# Nanobody binder against a Bacteroidales AraC/XylS-type HTH domain

The target is an HTH araC/xylS-type domain-containing protein from Bacteroidales.

Target sequence: MKKKISDRDYRYKRDMAVRPVEWIRDYVMLDAKALLKSGKYTVQQVSDMLNFPNQSFFGTYFKKESGVSPKAYMSGK

Starting nanobody, numbered sequentially along the chain shown: QVQLAESGGGLVQPGGSLRLSCSASGGISNIQAMGWYRQAPGKQRELVASIILIVFERTNYADSVKGRFTISRDNVEKRVYLEMNNLKPEDTAVYYCNAIKNFKNYWGQGTQVTVSS

Predicted structure:
Amino acid sequence: MKKKISDRDYRYKRDMAVRPVEWIRDYVMLDAKALLKSGKYTVQQVSDMLNFPNQSFFGTYFKKESGVSPKAYMSGK
Amino acid sequence: QVQLAESGGGLVQPGGSLRLSCSASGGISNIQAMGWYRQAPGKQRELVASIILIVFERTNYADSVKGRFTISRDNVEKRVYLEMNNLKPEDTAVYYCNAIKNFKNYWGQGTQVTVSS
Repeated sequence: MKKKISDRDYRYKRDMAVRPVEWIRDYVMLDAKALLKSGKYTVQQVSDMLNFPNQSFFGTYFKKESGVSPKAYMSGK
Repeated sequence: QVQLAESGGGLVQPGGSLRLSCSASGGISNIQAMGWYRQAPGKQRELVASIILIVFERTNYADSVKGRFTISRDNVEKRVYLEMNNLKPEDTAVYYCNAIKNFKNYWGQGTQVTVSS
């Protein structure tokens, strides 16, 4: 009859509605990691595919969000 | 600057259907996501549905609309649609189109959807 959103799901959905830019960062990082680990693209190509202004901006962004540079991430470290 | 225009809102009976449309213009390349949010009087704006357009396309829906609403886009024109079926009075709100480009939000002016019992 009536379904309740779990507290966890509710908070997630609420946060997406209030802070749309914040959750987009999660998807940008998910795609960045997949592309970097694929072995098919350079860091510059991944930056371009993700529509960053330049590789330097992407590198700074990725390191801030993941703790390591894109190049280090590609090599497994 | 991305400019968004919504259409398709209106008054409908419970159980009815509406199709919302949102056209994006002005600097529409490299849009990271588009979606629909809604706001009822006295409530916070909430996500209804989104299409993520980074590299891999994904869709998200609020649990309250899953199975009843469908978000889609027109590959030829820069538009997104919200197909709204089995509408309920609880769906009454102003519906806003949203786009995210370069990690910035752009919003339409909103279109009223009223589901009257």

Every structure and every change in binding described here was computed by a structure prediction model, and nothing was measured in the lab.

## CDR1 and CDR3

Trial 1 was Ala33Pro, in CDR1 of the starting design, the first incumbent. Bearing this substitution, the binder was predicted to bind the target less strongly. Ala33 had only grazed the target's Trp23 and Ile24, and Pro33 pressed more firmly on both. The whole pose shifted, however, and binder residues Asn30, Gln32 and Tyr37 lost contacts with the target's Asn51, Ile24 and Ala17. Proline's rigid ring probably disturbed the loop more than its extra contact helped. The starting design stayed the incumbent.

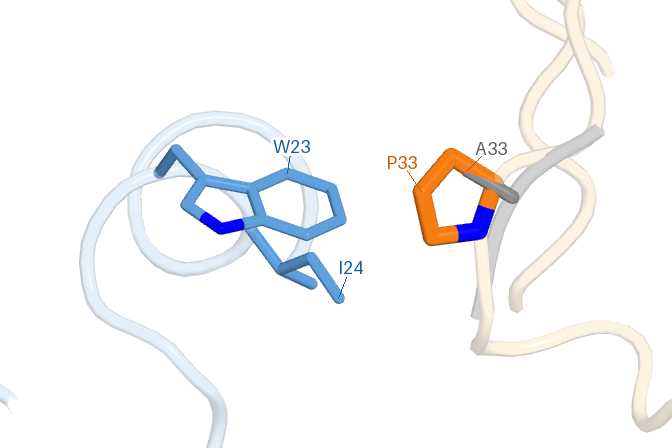
Close-up of Ala33Pro with target residues Trp23 and Ile24, the old binder laid onto the new pose; the old side chain is gray, the new one orange and the target's residues blue. Each close-up shows one of several predicted models, with close polar atoms joined by dashes; the text follows the consensus of the predictions, so the two can differ.

Trial 2 was Ile100Val, in CDR3. The replacement was predicted to render the binder neither more nor less potent at binding the target. Ile100 had sat against the target's Pro20 and Ile24, while the smaller Val100 kept only Ile24. Binder residue Leu47 also lost its contact with the target's Ala17. Both side chains are branched and greasy, which may be why the trimmed contact cost so little in the model. The incumbent was unchanged.

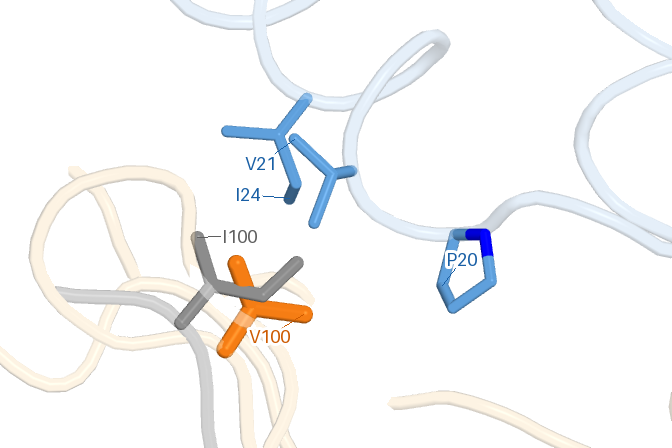
Close-up of Ile100Val with target residues Pro20, Val21 and Ile24.

Trial 3 was Asn105Arg, near the end of CDR3. It was not predicted to change binding to the target. Asn105 had rested on the target's Pro20, and Arg105 did the same. The only other difference was that the binder's Tyr37 no longer touched the target's Ala17. Arginine brought length and a positive charge but found no new partner, which probably explains the flat result. The incumbent was unchanged.

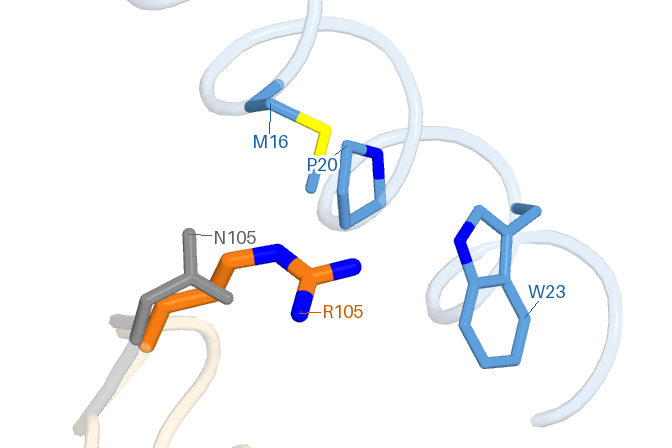
Close-up of Asn105Arg with target residues Met16, Pro20 and Trp23, the old binder laid onto the new pose.

Trial 4 was Asn30Ser + Arg58Ala + Phe103Tyr, which touched all three CDRs at once. Bearing these substitutions, the binder was predicted to bind the target less strongly. In the incumbent, Asn30 lay against the target's Asn51, Arg58 contacted Tyr27 and formed a salt bridge with Asp31, and Phe103 sat among Ile24, Arg25, Val28, Phe52 and Tyr61. The model did not settle on a trustworthy arrangement for the triple variant, so its new contacts cannot be read. Alanine cannot form the salt bridge, and that loss may have mattered, but the trial does not separate the three replacements. The incumbent was unchanged.

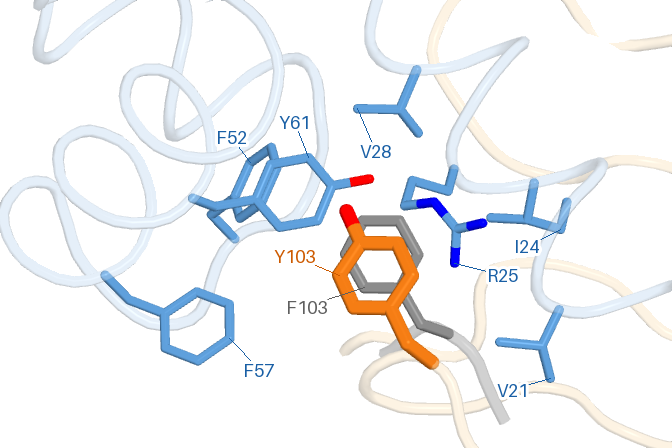
Close-up of Phe103Tyr with target residues Val21, Ile24, Arg25, Val28, Phe52, Phe57 and Tyr61.

Trial 5 was Lys104Asp, in CDR3. The replacement was predicted to render the binder less potent at binding the target. Lys104 had lain at the margin of the target's Val21, and Asp104 did no more. The differences were elsewhere: the binder's Gln32 lost Ile24, and Tyr37 and Leu47 both lost Ala17, while Ile54 gained Leu50. The charge had been reversed, but no direct contact shows why that should hurt, so the cause stays open. The incumbent was unchanged.

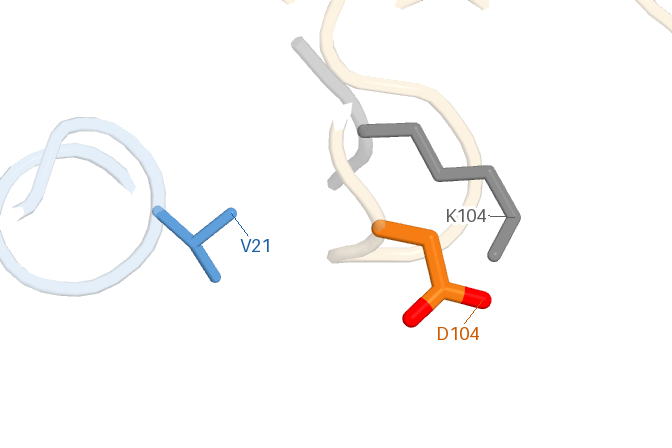
Close-up of Lys104Asp with target residue Val21.

## CDR2 and the loops beside it

Trial 6 was Leu53Asn, in CDR2. It was predicted to help binding to the target. Neither Leu53 nor Asn53 held a lasting contact with the target, so the visible changes were at neighbouring positions. The binder's Asn30 gained a hydrogen bond to the target's Asn51 and Val55 gained contact with Leu50, while Leu47 lost Ala17. A polar side chain may simply suit a spot with no greasy partner better than leucine does. The variant with Asn53 became the incumbent.

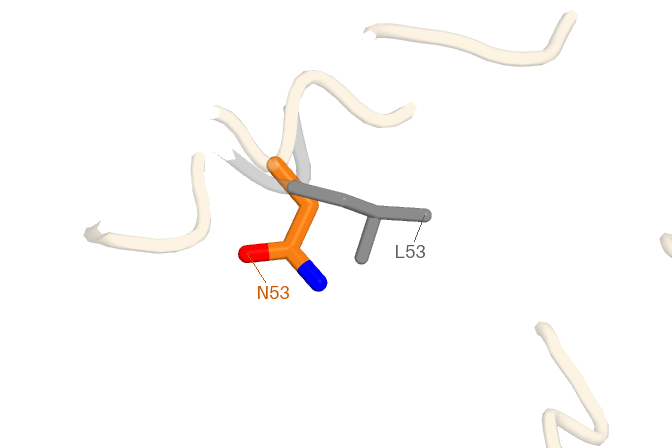
Close-up of Leu53Asn, with no target residue close enough to be drawn.

Trial 7 was Gln32His, in CDR1. Bearing this substitution, the binder was predicted to bind the target less strongly. Gln32 had lain against the target's Ile24, and His32 kept that contact. The binder's Ile52 even gained contact with Ile24. Against this, Asn30 lost its hydrogen bond to the target's Asn51, and Ile100 lost Val21. Histidine's ring has a different shape from glutamine's flexible chain and may have unsettled these neighbours. The Asn53 design remained the incumbent.

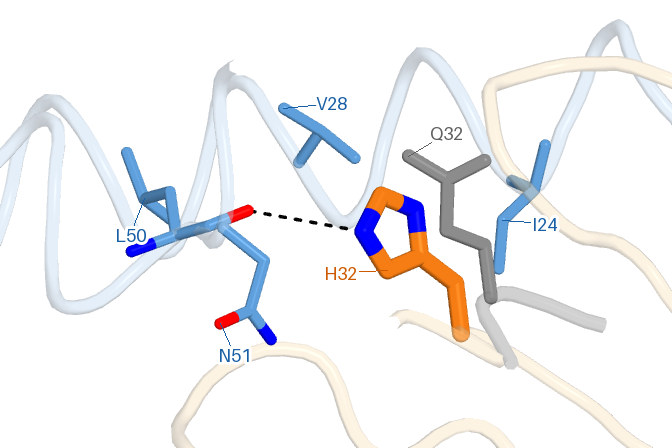
Close-up of Gln32His with target residues Ile24, Val28, Leu50 and Asn51.

Trial 8 was Ile54Thr + Ile100Val + Asn105Asp, one replacement in CDR2 and two in CDR3. Together they were predicted to render the binder more potent at binding the target. Ile54 had touched the target's Ile24, Tyr27, Val28 and Asp31; Thr54 instead contacted Asp31 and Leu50 and formed a hydrogen bond to Asp31. Ile100 had touched Pro20, Val21 and Ile24, whereas Val100 kept only Val21. Asn105 had brushed Pro20 and Val21; Asp105 settled against both and Arg19, and its side chain formed a hydrogen bond to the backbone of Val21.

The new polar contacts at 54 and 105 are plausible contributors, but the trial does not divide the credit. Ile100Val alone had made no predicted difference in the starting design. The triple variant became the incumbent.

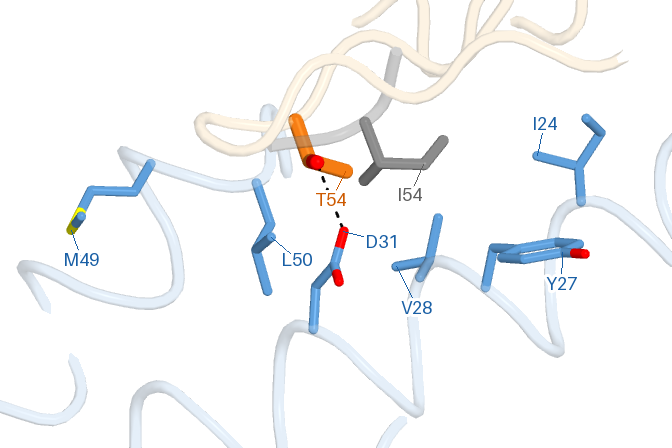
Close-up of Ile54Thr with target residues Ile24, Tyr27, Val28, Asp31, Met49 and Leu50.

Trial 9 was Ile52Phe, in CDR2. It was predicted to help binding to the target. Ile52 had touched the target's Ile24 and Tyr27, and Phe52 reached Trp23 and Val28 as well. The binder's Ile31 gained a hydrogen bond from its backbone to the target's Asn51, and Val55 gained one between its backbone and that of Met49. Thr54 lost its hydrogen bond and contact with Asp31. The larger aromatic side chain probably filled this greasy, partly aromatic patch better. The variant with Phe52 became the incumbent.

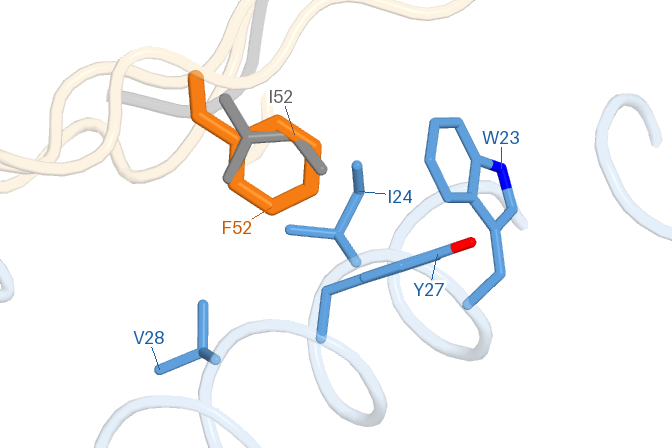
Close-up of Ile52Phe with target residues Trp23, Ile24, Tyr27 and Val28.

## Around positions 31, 56, 103 and 105

Trial 10 was Ile31Leu, in CDR1. Bearing this substitution, the binder was predicted to bind the target far less strongly. Ile31 had used its backbone to hydrogen-bond the target's Asn51, and Leu31 still did. Elsewhere, the binder's Tyr37 and Arg45 lost contact with Ala17 and Val100 lost Pro20, while Asn102 gained Pro53. Leucine is the same size as isoleucine but branches differently. Nothing in the direct contact accounts for so large a predicted drop. The Phe52 design remained the incumbent.

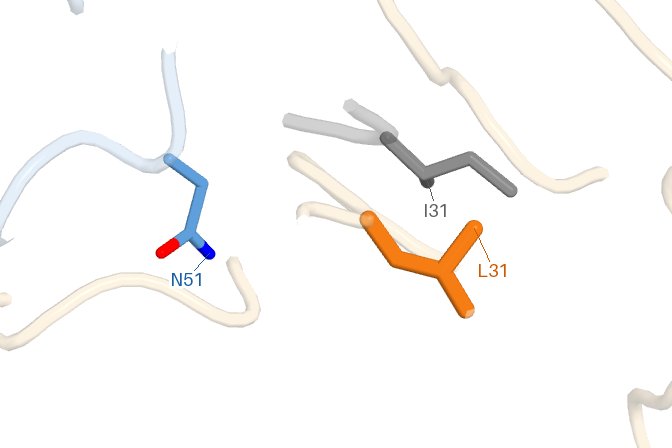
Close-up of Ile31Leu with target residue Asn51.

Trial 11 was Asp105Glu, in CDR3. The replacement was predicted to render the binder far less potent at binding the target. Asp105 had touched the target's Pro20 and Val21, with its side chain hydrogen-bonded to the backbone of Val21. Glu105 kept the two contacts and gained a salt bridge with Arg19, but lost that hydrogen bond. The binder's Gln32 also lost its side-chain hydrogen bond to the backbone of Asn51. Glutamate has the same charge on a longer chain, so the shorter acid may be the better fit here. The incumbent was unchanged.

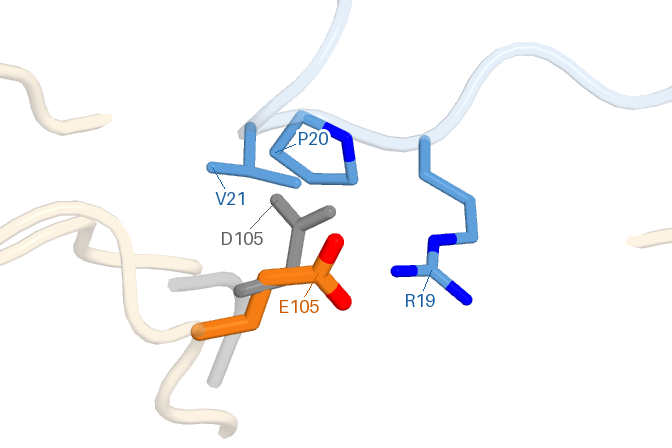
Close-up of Asp105Glu with target residues Arg19, Pro20 and Val21.

Trial 12 was Phe56Tyr, in CDR2. It was not predicted to change binding to the target. Phe56 had sat against the target's Asp31, Leu35 and Leu50, and Tyr56 kept the first two. The binder's Asn30 meanwhile gained a hydrogen bond from its backbone to the target's Asn51. Tyrosine keeps the aromatic ring and adds a hydroxyl group, a modest change this position seemed to tolerate. The incumbent was unchanged.

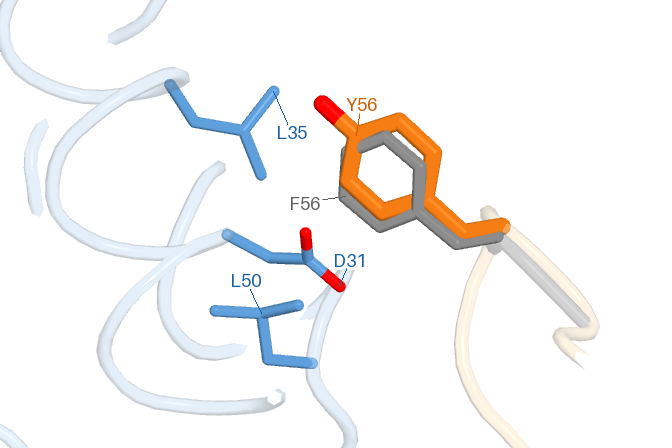
Close-up of Phe56Tyr with target residues Asp31, Leu35 and Leu50.

Trial 13 was Asn53Asp + Phe56Leu + Phe103Leu, two replacements in CDR2 and one in CDR3. Bearing these substitutions, the binder was predicted to bind the target with unchanged strength. Asn53 had skimmed the target's Asn51, and Asp53 formed a hydrogen bond to it through its backbone. Leu56 kept Asp31 but lost Leu35 and Leu50. Phe103 had touched Val21, Arg25, Val28, Phe52, Phe57 and Tyr61, and Leu103 kept only Phe52 and Tyr61.

The side chains of the binder's Asn30 and Gln32 gained hydrogen bonds to the target's backbone at residues 50 to 52. These may have offset the lost greasy contact, though the trio hides any opposing effects. The incumbent was unchanged.

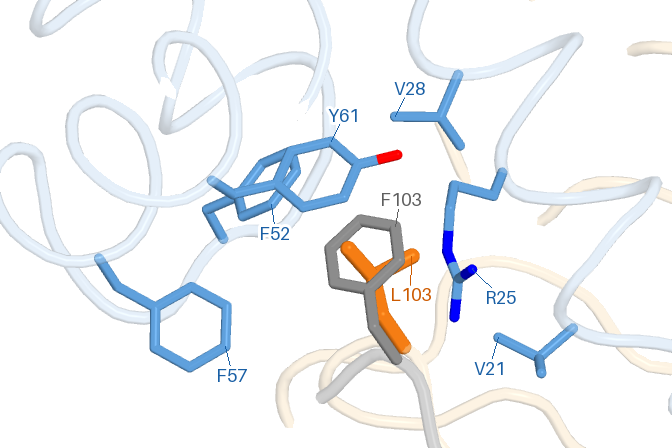
Close-up of Phe103Leu with target residues Val21, Arg25, Val28, Phe52, Phe57 and Tyr61.

Trial 14 was Ile31Phe, in CDR1. The replacement was predicted to render the binder far less potent at binding the target. As with leucine here, the backbone hydrogen bond to the target's Asn51 survived. The binder's Asn30 lost Pro53, Arg45 lost Ala17 and Phe52 lost Val28, while Asn102 gained Pro53. Phenylalanine is bulkier than isoleucine and may have pushed on its surroundings, but the contacts do not establish this. The incumbent was unchanged.

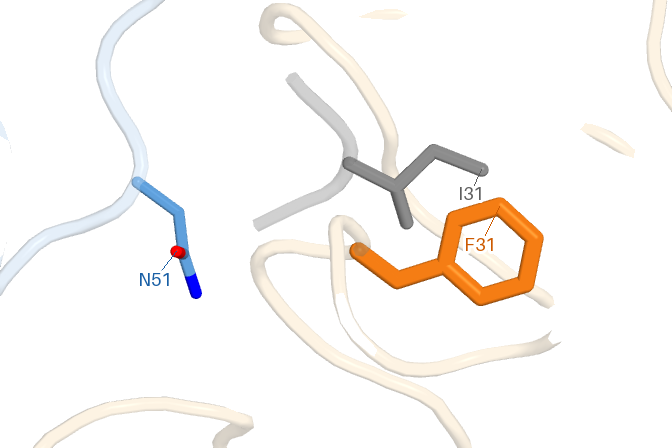
Close-up of Ile31Phe with target residue Asn51.

Trial 15 was Phe103Leu, in CDR3, this time alone. It was not predicted to change binding to the target. Leu103 again kept the target's Phe52 and Tyr61 and gave up Val21, Arg25, Val28 and Phe57. The binder's Phe52 lost Val28 and Val100 lost Pro20, while Asn102 gained Pro53. Leucine is smaller but still greasy, so the contacts it kept may have been enough. The incumbent was unchanged.

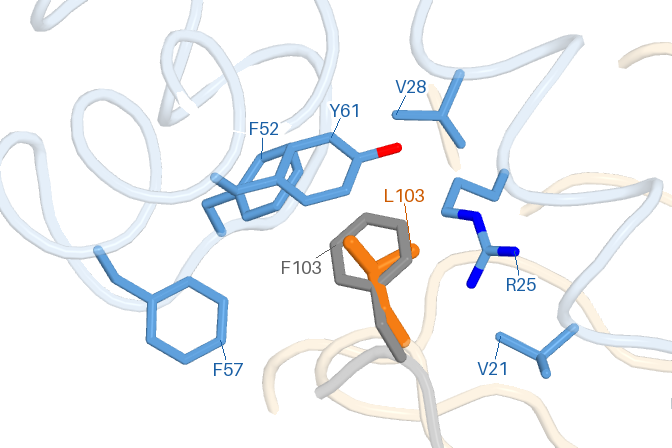
Close-up of Phe103Leu, as a single replacement, with target residues Val21, Arg25, Val28, Phe52, Phe57 and Tyr61.

## Positions 30, 52 and 100

Trial 16 was Asn30Gly, in CDR1. Bearing this substitution, the binder was predicted to bind the target more strongly. Asn30 had rested on the target's Pro53. Gly30 gave up that contact and formed a hydrogen bond between its backbone and that of Asn51. The binder's Asn102 gained contact with Pro53 and Phe57. Having no side chain, glycine probably let the loop and its neighbours fit more closely. The variant with Gly30 became the incumbent.

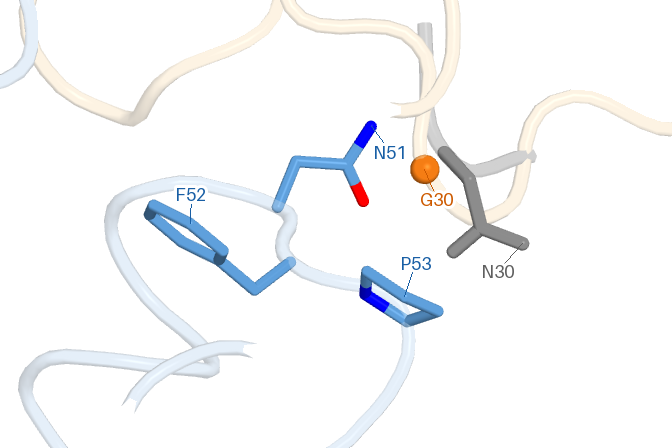
Close-up of Asn30Gly with target residues Asn51, Phe52 and Pro53.

Trial 17 was Gly30Trp, at the same CDR1 position. The replacement was predicted to render the binder less potent at binding the target. Trp30 lay against the target's Pro53, but the backbone hydrogen bond to Asn51 was gone. The binder's Asn102 lost Pro53 and Gln32 lost Val28. Tryptophan's bulk probably cost more at this tight spot than its one new contact returned. The Gly30 design remained the incumbent.

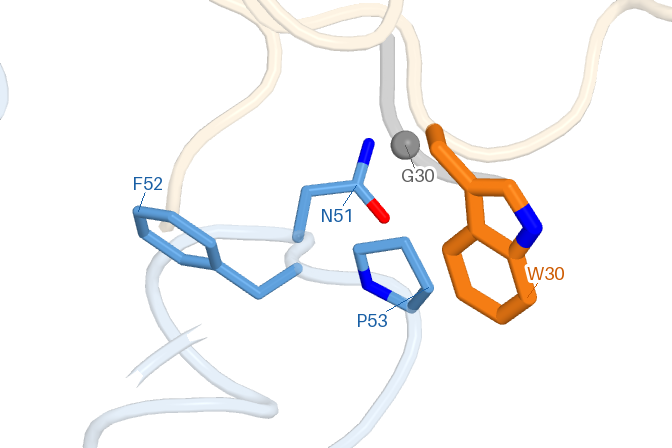
Close-up of Gly30Trp with target residues Asn51, Phe52 and Pro53.

Trial 18 was Phe52Leu, in CDR2. It was predicted to hurt binding to the target badly. Phe52 had touched the target's Trp23, Ile24, Tyr27 and Val28, and Leu52 kept only the first two. The binder's Gln32 lost Val28, Tyr37 lost Ala17, and Arg45 lost its side-chain hydrogen bond to the backbone of Ala17. Leucine is greasy but smaller and not aromatic, so it probably left part of this patch uncovered. The incumbent was unchanged.

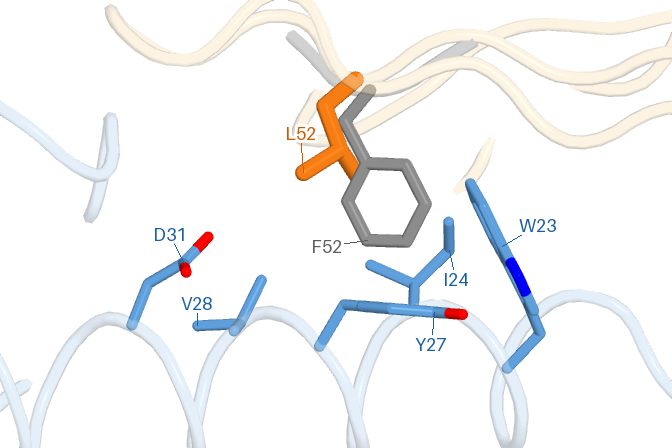
Close-up of Phe52Leu with target residues Trp23, Ile24, Tyr27, Val28 and Asp31.

Trial 19 was Val100Met, in CDR3. Bearing this substitution, the binder was predicted to bind the target far less strongly. Val100 had touched the target's Pro20, Val21 and Ile24, and Met100 lost Pro20. The binder's Leu47, Arg58 and Phe103 picked up contacts with Pro20, Trp23 and Ile24 respectively. Gln32, Tyr37 and Arg45 lost the same contacts as in the previous trial. Methionine's longer, unbranched chain may fit poorly where valine sat compactly. The incumbent was unchanged.

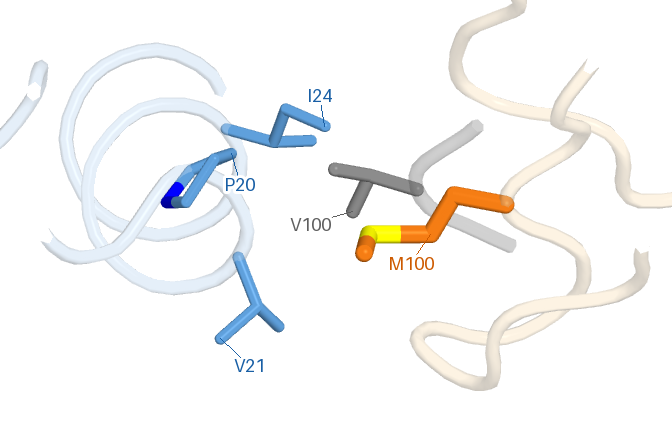
Close-up of Val100Met with target residues Pro20, Val21 and Ile24.

## The final complex

The best design overall was the Gly30 variant from trial 16. It carried Asn30Gly, Ile52Phe, Leu53Asn, Ile54Thr, Ile100Val and Asn105Asp, and was predicted to bind far more strongly than the starting design, with a confidently modelled interface.

Final sequence: QVQLAESGGGLVQPGGSLRLSCSASGGISGIQAMGWYRQAPGKQRELVASIFNTVFERTNYADSVKGRFTISRDNVEKRVYLEMNNLKPEDTAVYYCNAVKNFKDYWGQGTQVTVSS

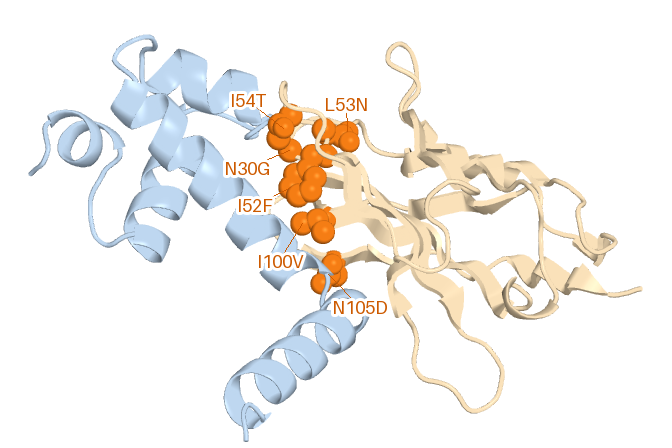
The whole final complex, with the target in pale blue, the binder in pale orange and the side chains that differ from the start as orange spheres.

## What this target wants from a binder

The predictions favor a large aromatic side chain at position 52, set against the target's Trp23, Ile24, Tyr27 and Val28. Phenylalanine was preferred there to both isoleucine and leucine. Position 100, facing Pro20, Val21 and Ile24, favors a compact, branched greasy residue: valine and isoleucine scored alike in the starting design, and methionine was much worse.

At position 105 the predictions favor aspartate, which can hydrogen-bond the backbone of Val21. It arrived alongside two other replacements, so its own benefit is unproven, but lengthening it to glutamate was strongly disfavored. Thr54 came in the same trio and is equally unresolved.

Near the target's Asn51 and Pro53, the predictions favor glycine at position 30 and disfavor tryptophan. Isoleucine is best kept at 31, where leucine and phenylalanine both did far worse for reasons the contacts do not show. Asparagine was preferred to leucine at 53, despite making little contact.

Positions 56 and 103 need greasy contact but seem forgiving: tyrosine at 56 and leucine at 103 each changed nothing in the predictions. Arg58, with its salt bridge to Asp31, is sensibly retained, although its loss was tested only in a group. The predictions also advise against proline at 33, histidine at 32 and aspartate at 104.